User: The target is the ATP-cone domain of the transcriptional repressor NrdR from Persephonella marina.

Target sequence: IVVKKKNGTTEPFNKDKIIRGIRLASKNRPVSEKQMVEIADEIEKYLLEEGKLVVESTEIGDLVQEKLKKIDPVSYLRFKSVYNEFQDIKD

Starting minibinder: MSTEQEARALKIIVKYAKILVKNNEITEEVIEKITQKVMEEMGDSSPSFYLEARSLVQDLLELRAILS

Predicted starting complex, target first:
């Protein structure tokens, strides 16, 4: 699976990057390392089941936000605030 | 910090990160400048709020670098 970033570059899909992003958004929050790994695994499983070879980074961000929202609203808000910056076209 | 206060702080942090962070370089100077903007716009100068805001600024800038 290859991730297409907003700037047009690509990188291999990396669960560790997803986990690290979640860890930073959930610092000092009741979100365990096990939960972080589970989110990353679920996203990988979903993408593989969809048969996707190339995925937009925005889709991965949306999936992370969806799962964090169910676990801890503060962690979700932190992630969303930064993530929305990269969704926006500066107008 | 309440959820509503954090939401306000997060918007301020993102706003000034766009202005002040260059080449994803996170320096103590940038962290301090953004922290001061949070304190100013939220009207709280207490030492306990400073510590919370500074920690949040640092964490969000690191997250921003990862997601960029």
């Amino acid at each position: 699976i290859v991730v297409k970033k907003k700037n047009g570059t690509t990188e291999p899909f990396n669960k560790d990057k997803i986990i690290r992003g979640i860890r930073l958004a959930s610092k000092n929050r009741p979100v365990s390392e096990k939960q972080m790994v589970e989110i990353a695994d679920e996203i990988e499983k979903y993408l593989l089941e969809e048969g996707k070879l190339v995925v937009e980074s925005t889709e991965i961000g949306d999936l992370v936000q969806e799962k964090l929202k169910k676990i801890d609203p503060v962690s979700y808000l932190r992630f969303k605030s930064v993530y929305n910056e990269f969704q926006d076209i500066k107008d | 910090m309440s959820t509503e206060q954090e939401a306000r702080a997060l918007k301020i942090i993102v706003k000034y990160a766009k202005i002040l962070v260059k080449n994803n370089e996170i320096t103590e100077e940038v962290i301090e400048k953004i922290t001061q903007k949070v304190m100013e716009e939220m009207g709280d100068s207490s030492p306990s709020f400073y510590l919370e805001a500074r920690s949040l600024v640092q964490d969000l800038l690191e997250l921003r670098a990862i997601l960029s």

Model: All structures and shifts in binding here come from prediction, not measurement.

User: The binder's Asp59 forms a salt bridge with the target's Lys27. Is predicted binding worse or better with D59S?

Model: Far better, and this mutant becomes the template for further substitutions. Ser59 still touches Lys27 without the salt bridge, and the binder's Glu6 picks up the target's Val74. These contacts do not readily explain so large a gain.

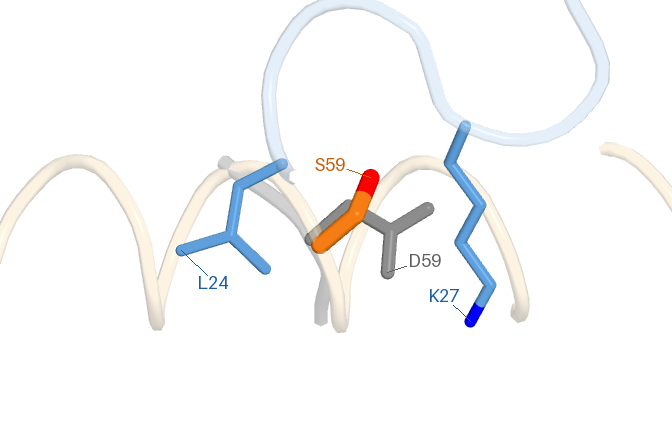
D59S beside Leu24 and Lys27, with the old side chain gray, the new one orange and target residues blue. The close-ups each come from a single predicted structure, whose polar contacts are dashed; only those that persist from model to model count as bonds in the text.

User: The binder's Glu6 touches the target's Val74 and pairs with its Arg78. Is binding gained or reduced with E6K?

Model: Sharply reduced in the prediction, so Glu6 stays. No reliable bound arrangement emerges, probably because lysine turns attraction to Arg78 into repulsion.

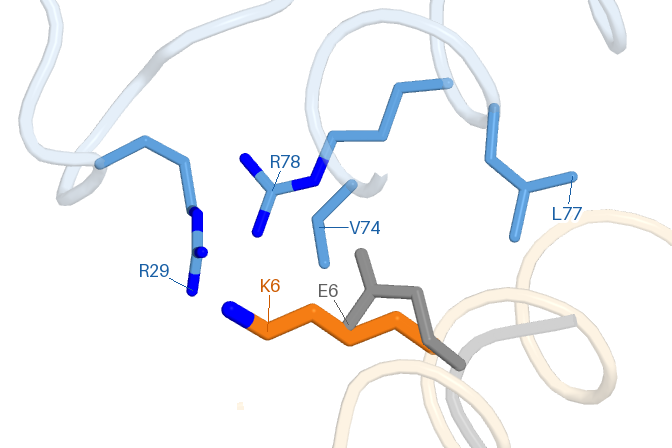
E6K laid onto the earlier pose, near the target's Val74, Leu77 and Arg78.

User: The binder's Leu10 rests on the target's Leu77, Arg78 and Ser81, while its Ser68 touches the target's Phe86 and makes a backbone hydrogen bond to Lys5. Does combining L10Y and S68F raise, lower or preserve binding?

Model: It greatly lowers predicted binding, and neither is kept. The mutant cannot be placed with confidence. Either aromatic ring might crowd the interface, but their effects cannot be separated.

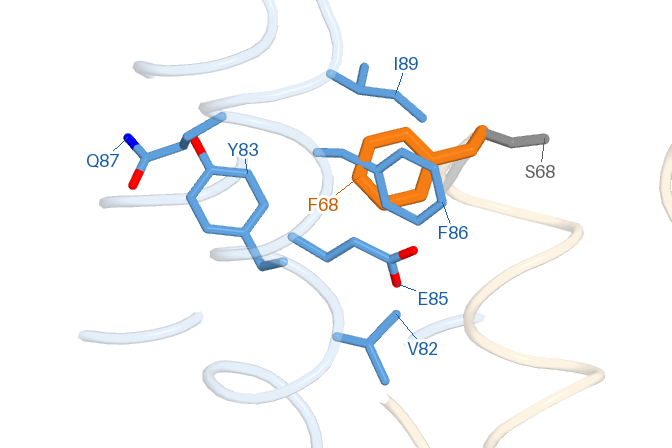
S68F laid onto the earlier pose, near the target's Tyr83, Glu85 and Phe86.

User: The binder's Glu62 leans on the target's Leu24. Could E62R give a tighter hold?

Model: No, the modelled hold stays similar, and the template stands. Arg62 also touches Leu24, suggesting that this contact depends little on charge.

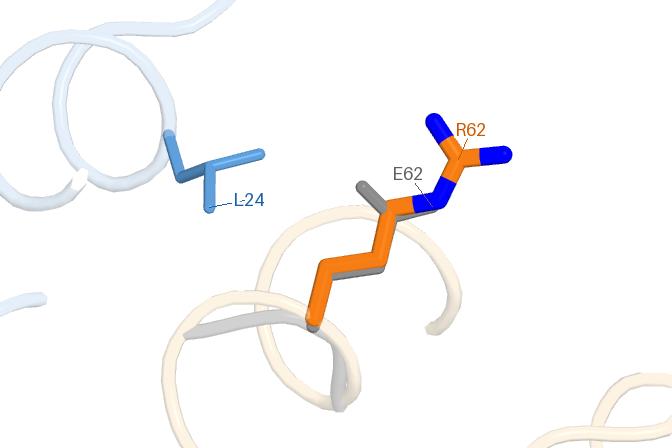
E62R beside the target's Leu24.

User: Next to Glu62, the binder's Leu63 nestles among the target's Gly21, Leu24, Ala25, Phe79 and Val82. Where does a mutant with E62D and L63A land relative to the template?

Model: Far below it in predicted binding, with no dependable pose, so both are dropped. Alanine probably leaves a hydrophobic pocket underfilled, though the shorter aspartate may also contribute.

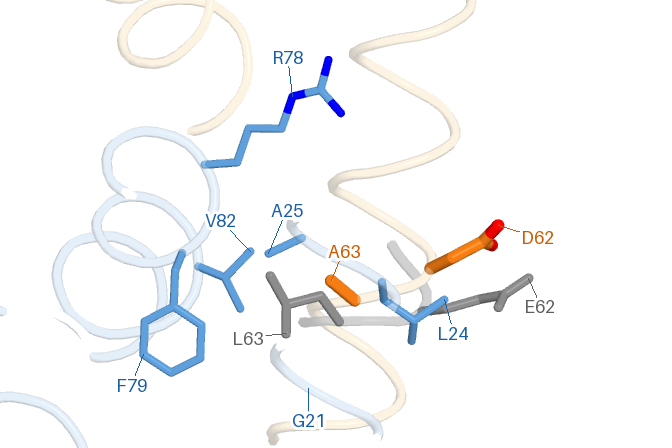
E62D and L63A near the target's Leu24, Ala25, Phe79 and Val82.

User: The binder's Leu60 lies against the target's Arg78. Is binding worse or better with L60E?

Model: Much worse, as computed, so Leu60 remains. The bound geometry is uncertain. Although glutamate could in principle pair with Arg78, partly burying its charge near the target's Val82 may cost more than it returns.

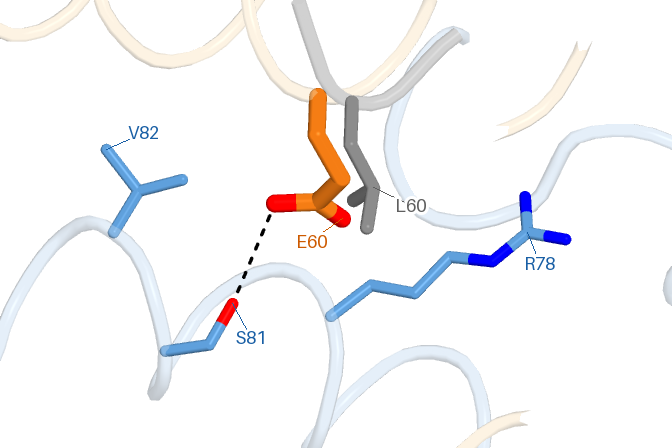
L60E near the target's Arg78, Ser81 and Val82.

User: The binder's Lys18 touches the target's Glu85. Is binding gained or reduced with K18R?

Model: Neither; predicted binding is about the same, and Lys18 stays. Arg18 adds a salt bridge to Glu85 and a hydrogen bond to its backbone. The cost of displacing water and ordering a flexible side chain may offset these.

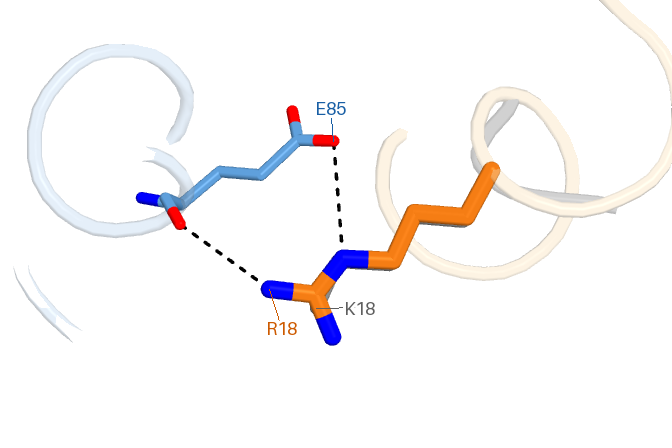
K18R beside the target's Glu85.

User: The binder's Ser55 only grazes the target's Lys27 and Asn28. Indicate whether S55Q raises, lowers or preserves binding.

Model: It is predicted to preserve it, leaving the template unchanged. Gln55 hydrogen-bonds to Asn28, perhaps merely replacing bonds to water.

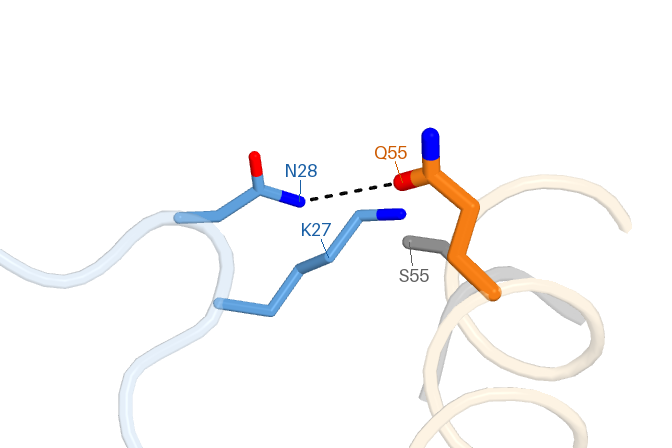
S55Q near the target's Lys27 and Asn28.

User: Back at the binder's Glu62, against the target's Leu24, could E62I tighten the hold?

Model: No, the expected hold is similar, and Glu62 is retained. Ile62 touches Leu24, while the binder's Ile66 loses that contact, so one hydrophobic contact may simply replace another.

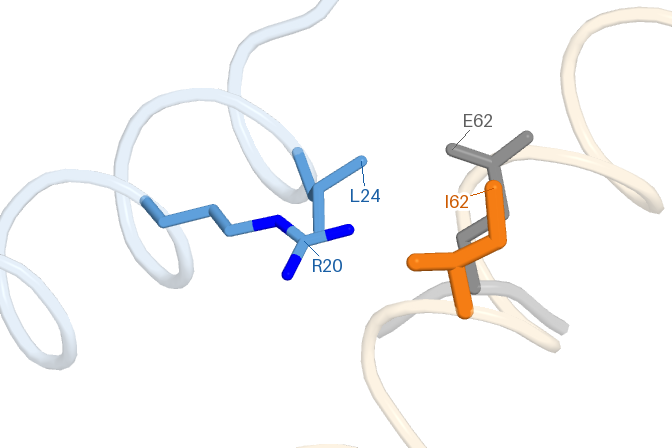
E62I near the target's Arg20 and Leu24.

User: The binder's Val14 meets the target's Ser81 and Glu85, and its Leu67 meets the target's Phe79, Val82, Tyr83 and Phe86. Where does V14Y with L67I land?

Model: Below the template in predicted binding, so neither carries forward. Tyr14 touches Ser81, Val82 and Phe86 and hydrogen-bonds to the Val82 backbone. The binder's Ile67 and Ser68 both lose Phe86, and its Lys18 loses Glu85. Tyrosine may displace its neighbours, or isoleucine may fit less well.

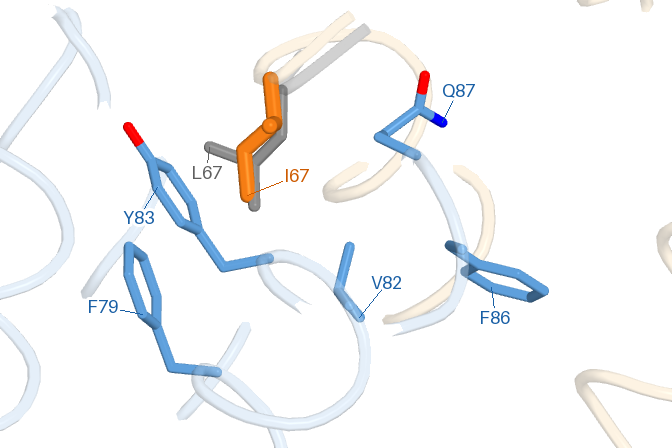
L67I among the target's Phe79, Val82, Tyr83 and Phe86.

User: The binder's Ile66 sits against the target's Lys17, Arg20 and Leu24. Is binding worse or better with I66L?

Model: Better, by prediction, and this becomes the template. Leu66 keeps Lys17 and Arg20 but leaves Leu24, and the binder's Leu67 loses the target's Val82. The contacts do not explain the gain; leucine's greater preference for helices might.

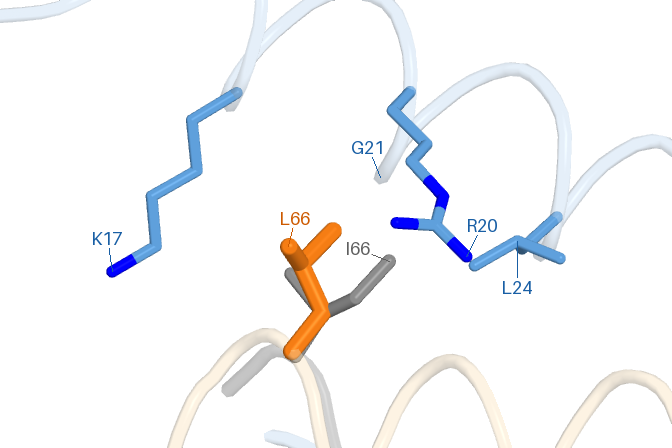
I66L near the target's Lys17, Arg20 and Leu24.

User: The binder's Leu66 now rests on the target's Lys17 and Arg20. Is binding gained or reduced with L66K?

Model: Greatly reduced in the model, so Leu66 stays. Lys66 keeps both contacts and reaches the target's Leu24, while the binder's Leu67 regains Val82. However, the new positive charge lies close to Arg20, and repulsion probably outweighs the added packing.

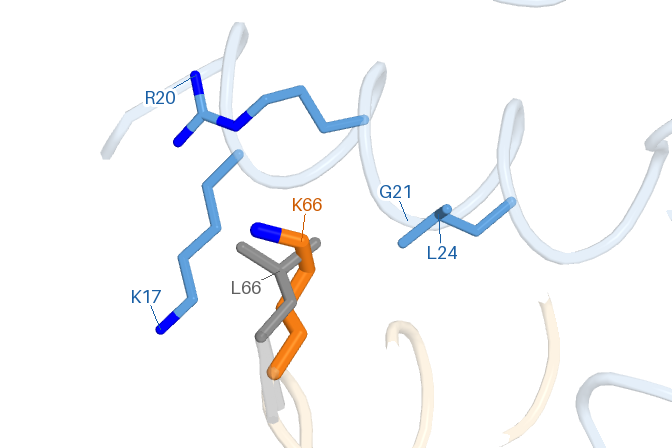
L66K near the target's Lys17, Arg20 and Leu24.

User: In this template, the binder's Val14 touches the target's Ser81. Does V14K raise, lower or preserve binding?

Model: It lowers computed binding and is set aside. Lys14 trades Ser81 for the target's Glu85 without forming a salt bridge, so it may give up useful packing for little return.

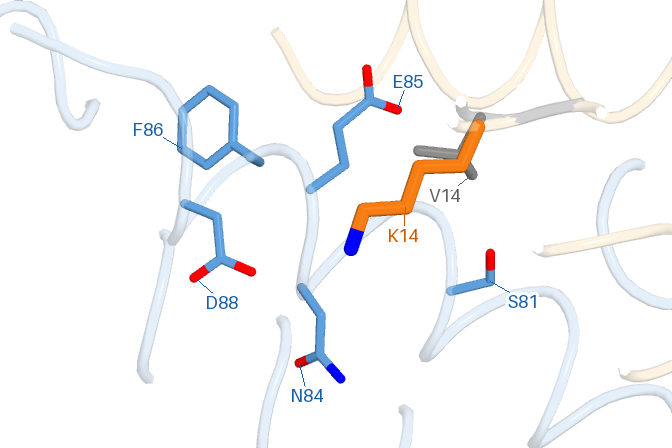
V14K near the target's Ser81 and Glu85.

User: The binder's Leu63 contacts the target's Gly21, Leu24, Ala25, Phe79 and Val82. Could L63I give a tighter hold?

Model: No, a far looser one is predicted, and Leu63 remains. Ile63 loses Gly21 and Phe79, while the binder's Glu6 and Ser59 lose the target's Val74 and Lys27, respectively. Branching nearer the backbone probably fills the pocket poorly and shifts the binder.

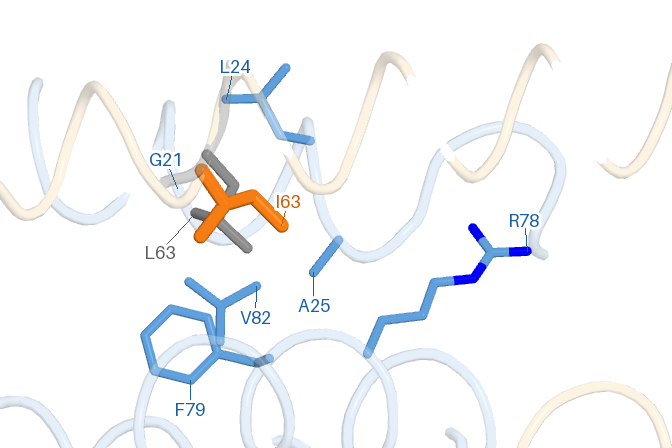
L63I among the target's Gly21, Leu24, Ala25, Phe79 and Val82.

User: The binder's Thr3 scarcely reaches the target's Val74 and Leu77, and its Val14 touches the target's Ser81. Where does T3I with V14M land?

Model: Above the template in predicted binding, so both carry forward. Ile3 meets the target's Pro73, Met14 spans its Ser81, Val82 and Glu85, and the binder's Leu67 regains Val82. Broader nonpolar packing plausibly helps, though neither substitution can be credited alone.

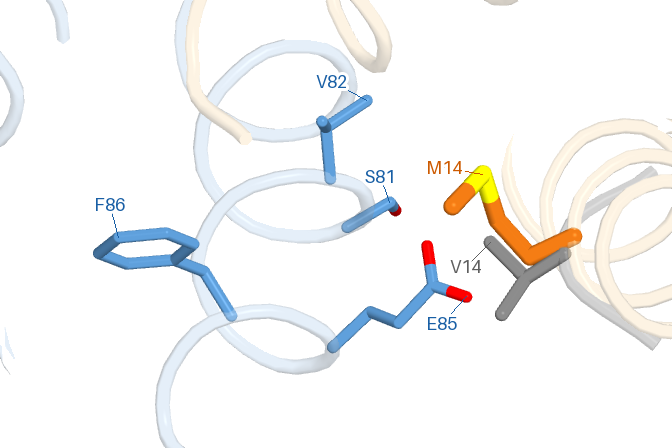
V14M near the target's Ser81, Val82 and Glu85.

User: The binder's Arg64 touches the target's Val82 and forms a salt bridge with its Glu85. Is binding worse or better with R64V?

Model: Worse, as modelled, so Arg64 is kept. Val64 touches the target's Val82 and Phe86 but loses Glu85, and the binder's Leu67 loses Val82. The binder's Lys18 now pairs with Glu85, apparently without making up for the arginine.

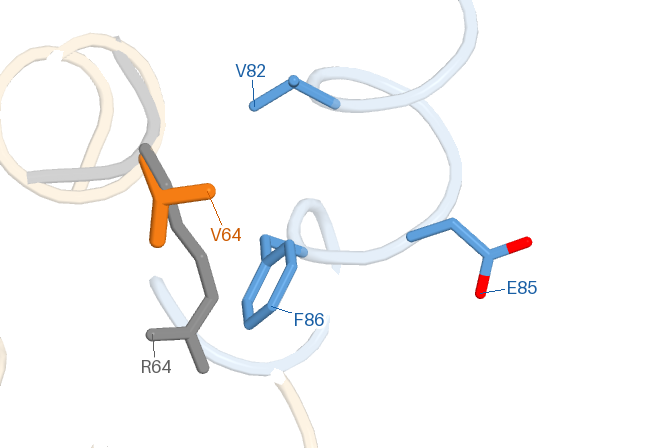
R64V near the target's Val82, Glu85 and Phe86.

User: The binder's Leu60 still lies against the target's Arg78. Indicate whether L60T raises, lowers or preserves binding.

Model: It preserves predicted binding, and the template stands. Thr60 only brushes the target's Val82. This suggests that the earlier glutamate suffers more from its charge than from lost leucine packing.

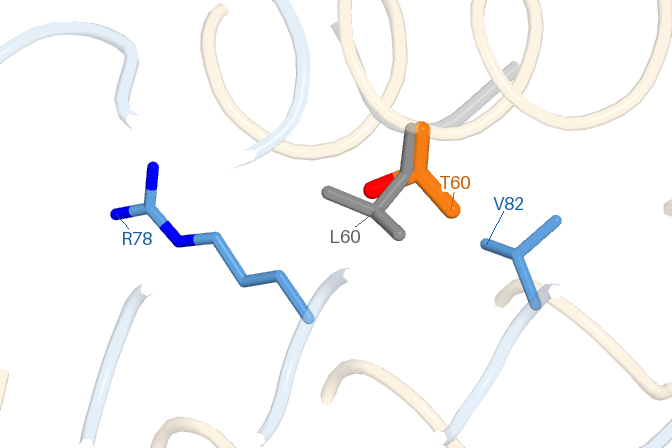
L60T near the target's Arg78 and Val82.

User: Which design ranks highest overall?

Model: The one carrying T3I, V14M, D59S and I66L. Its predicted binding is far better than the starting design's, and its interface is modelled with confidence.

Its sequence: MSIEQEARALKIIMKYAKILVKNNEITEEVIEKITQKVMEEMGDSSPSFYLEARSLVQSLLELRALLS

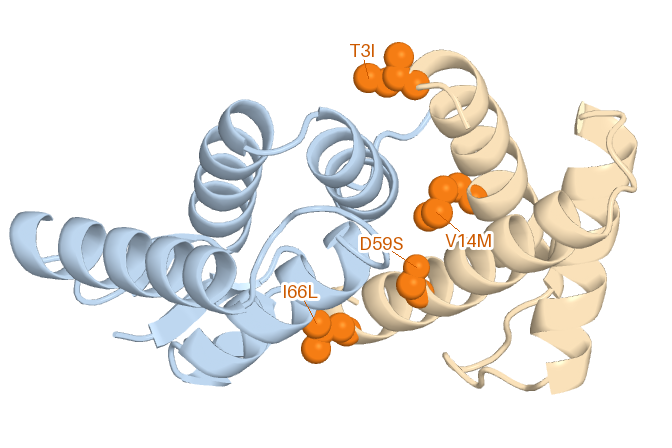
The final complex, with the target pale blue, the binder pale orange and side chains that differ from the start as orange spheres.

User: What does this target want from a binder?

Model: The predictions favor a hydrophobic centre flanked by complementary charges. On the binder's third helix, they favor leucine at 63 for the pocket around the target's Gly21 and Phe79, leucine at 66 against its Lys17 and Arg20, arginine at 64 for its Glu85, and serine over aspartate at 59. On the first helix, they favor glutamate at 6 for the target's Arg78, with Ile3 and Met14 supported as a pair. The binder's Leu10, Leu67 and Ser68 seem worth keeping, though that evidence comes only from double mutants.

Binder positions 18, 55 and 62 accept the single substitutions tried without gaining, and 60 accepts threonine. The predictions disfavor lysine at 6, 14 or 66, glutamate at 60, valine at 64, and even the modest change to isoleucine at 63.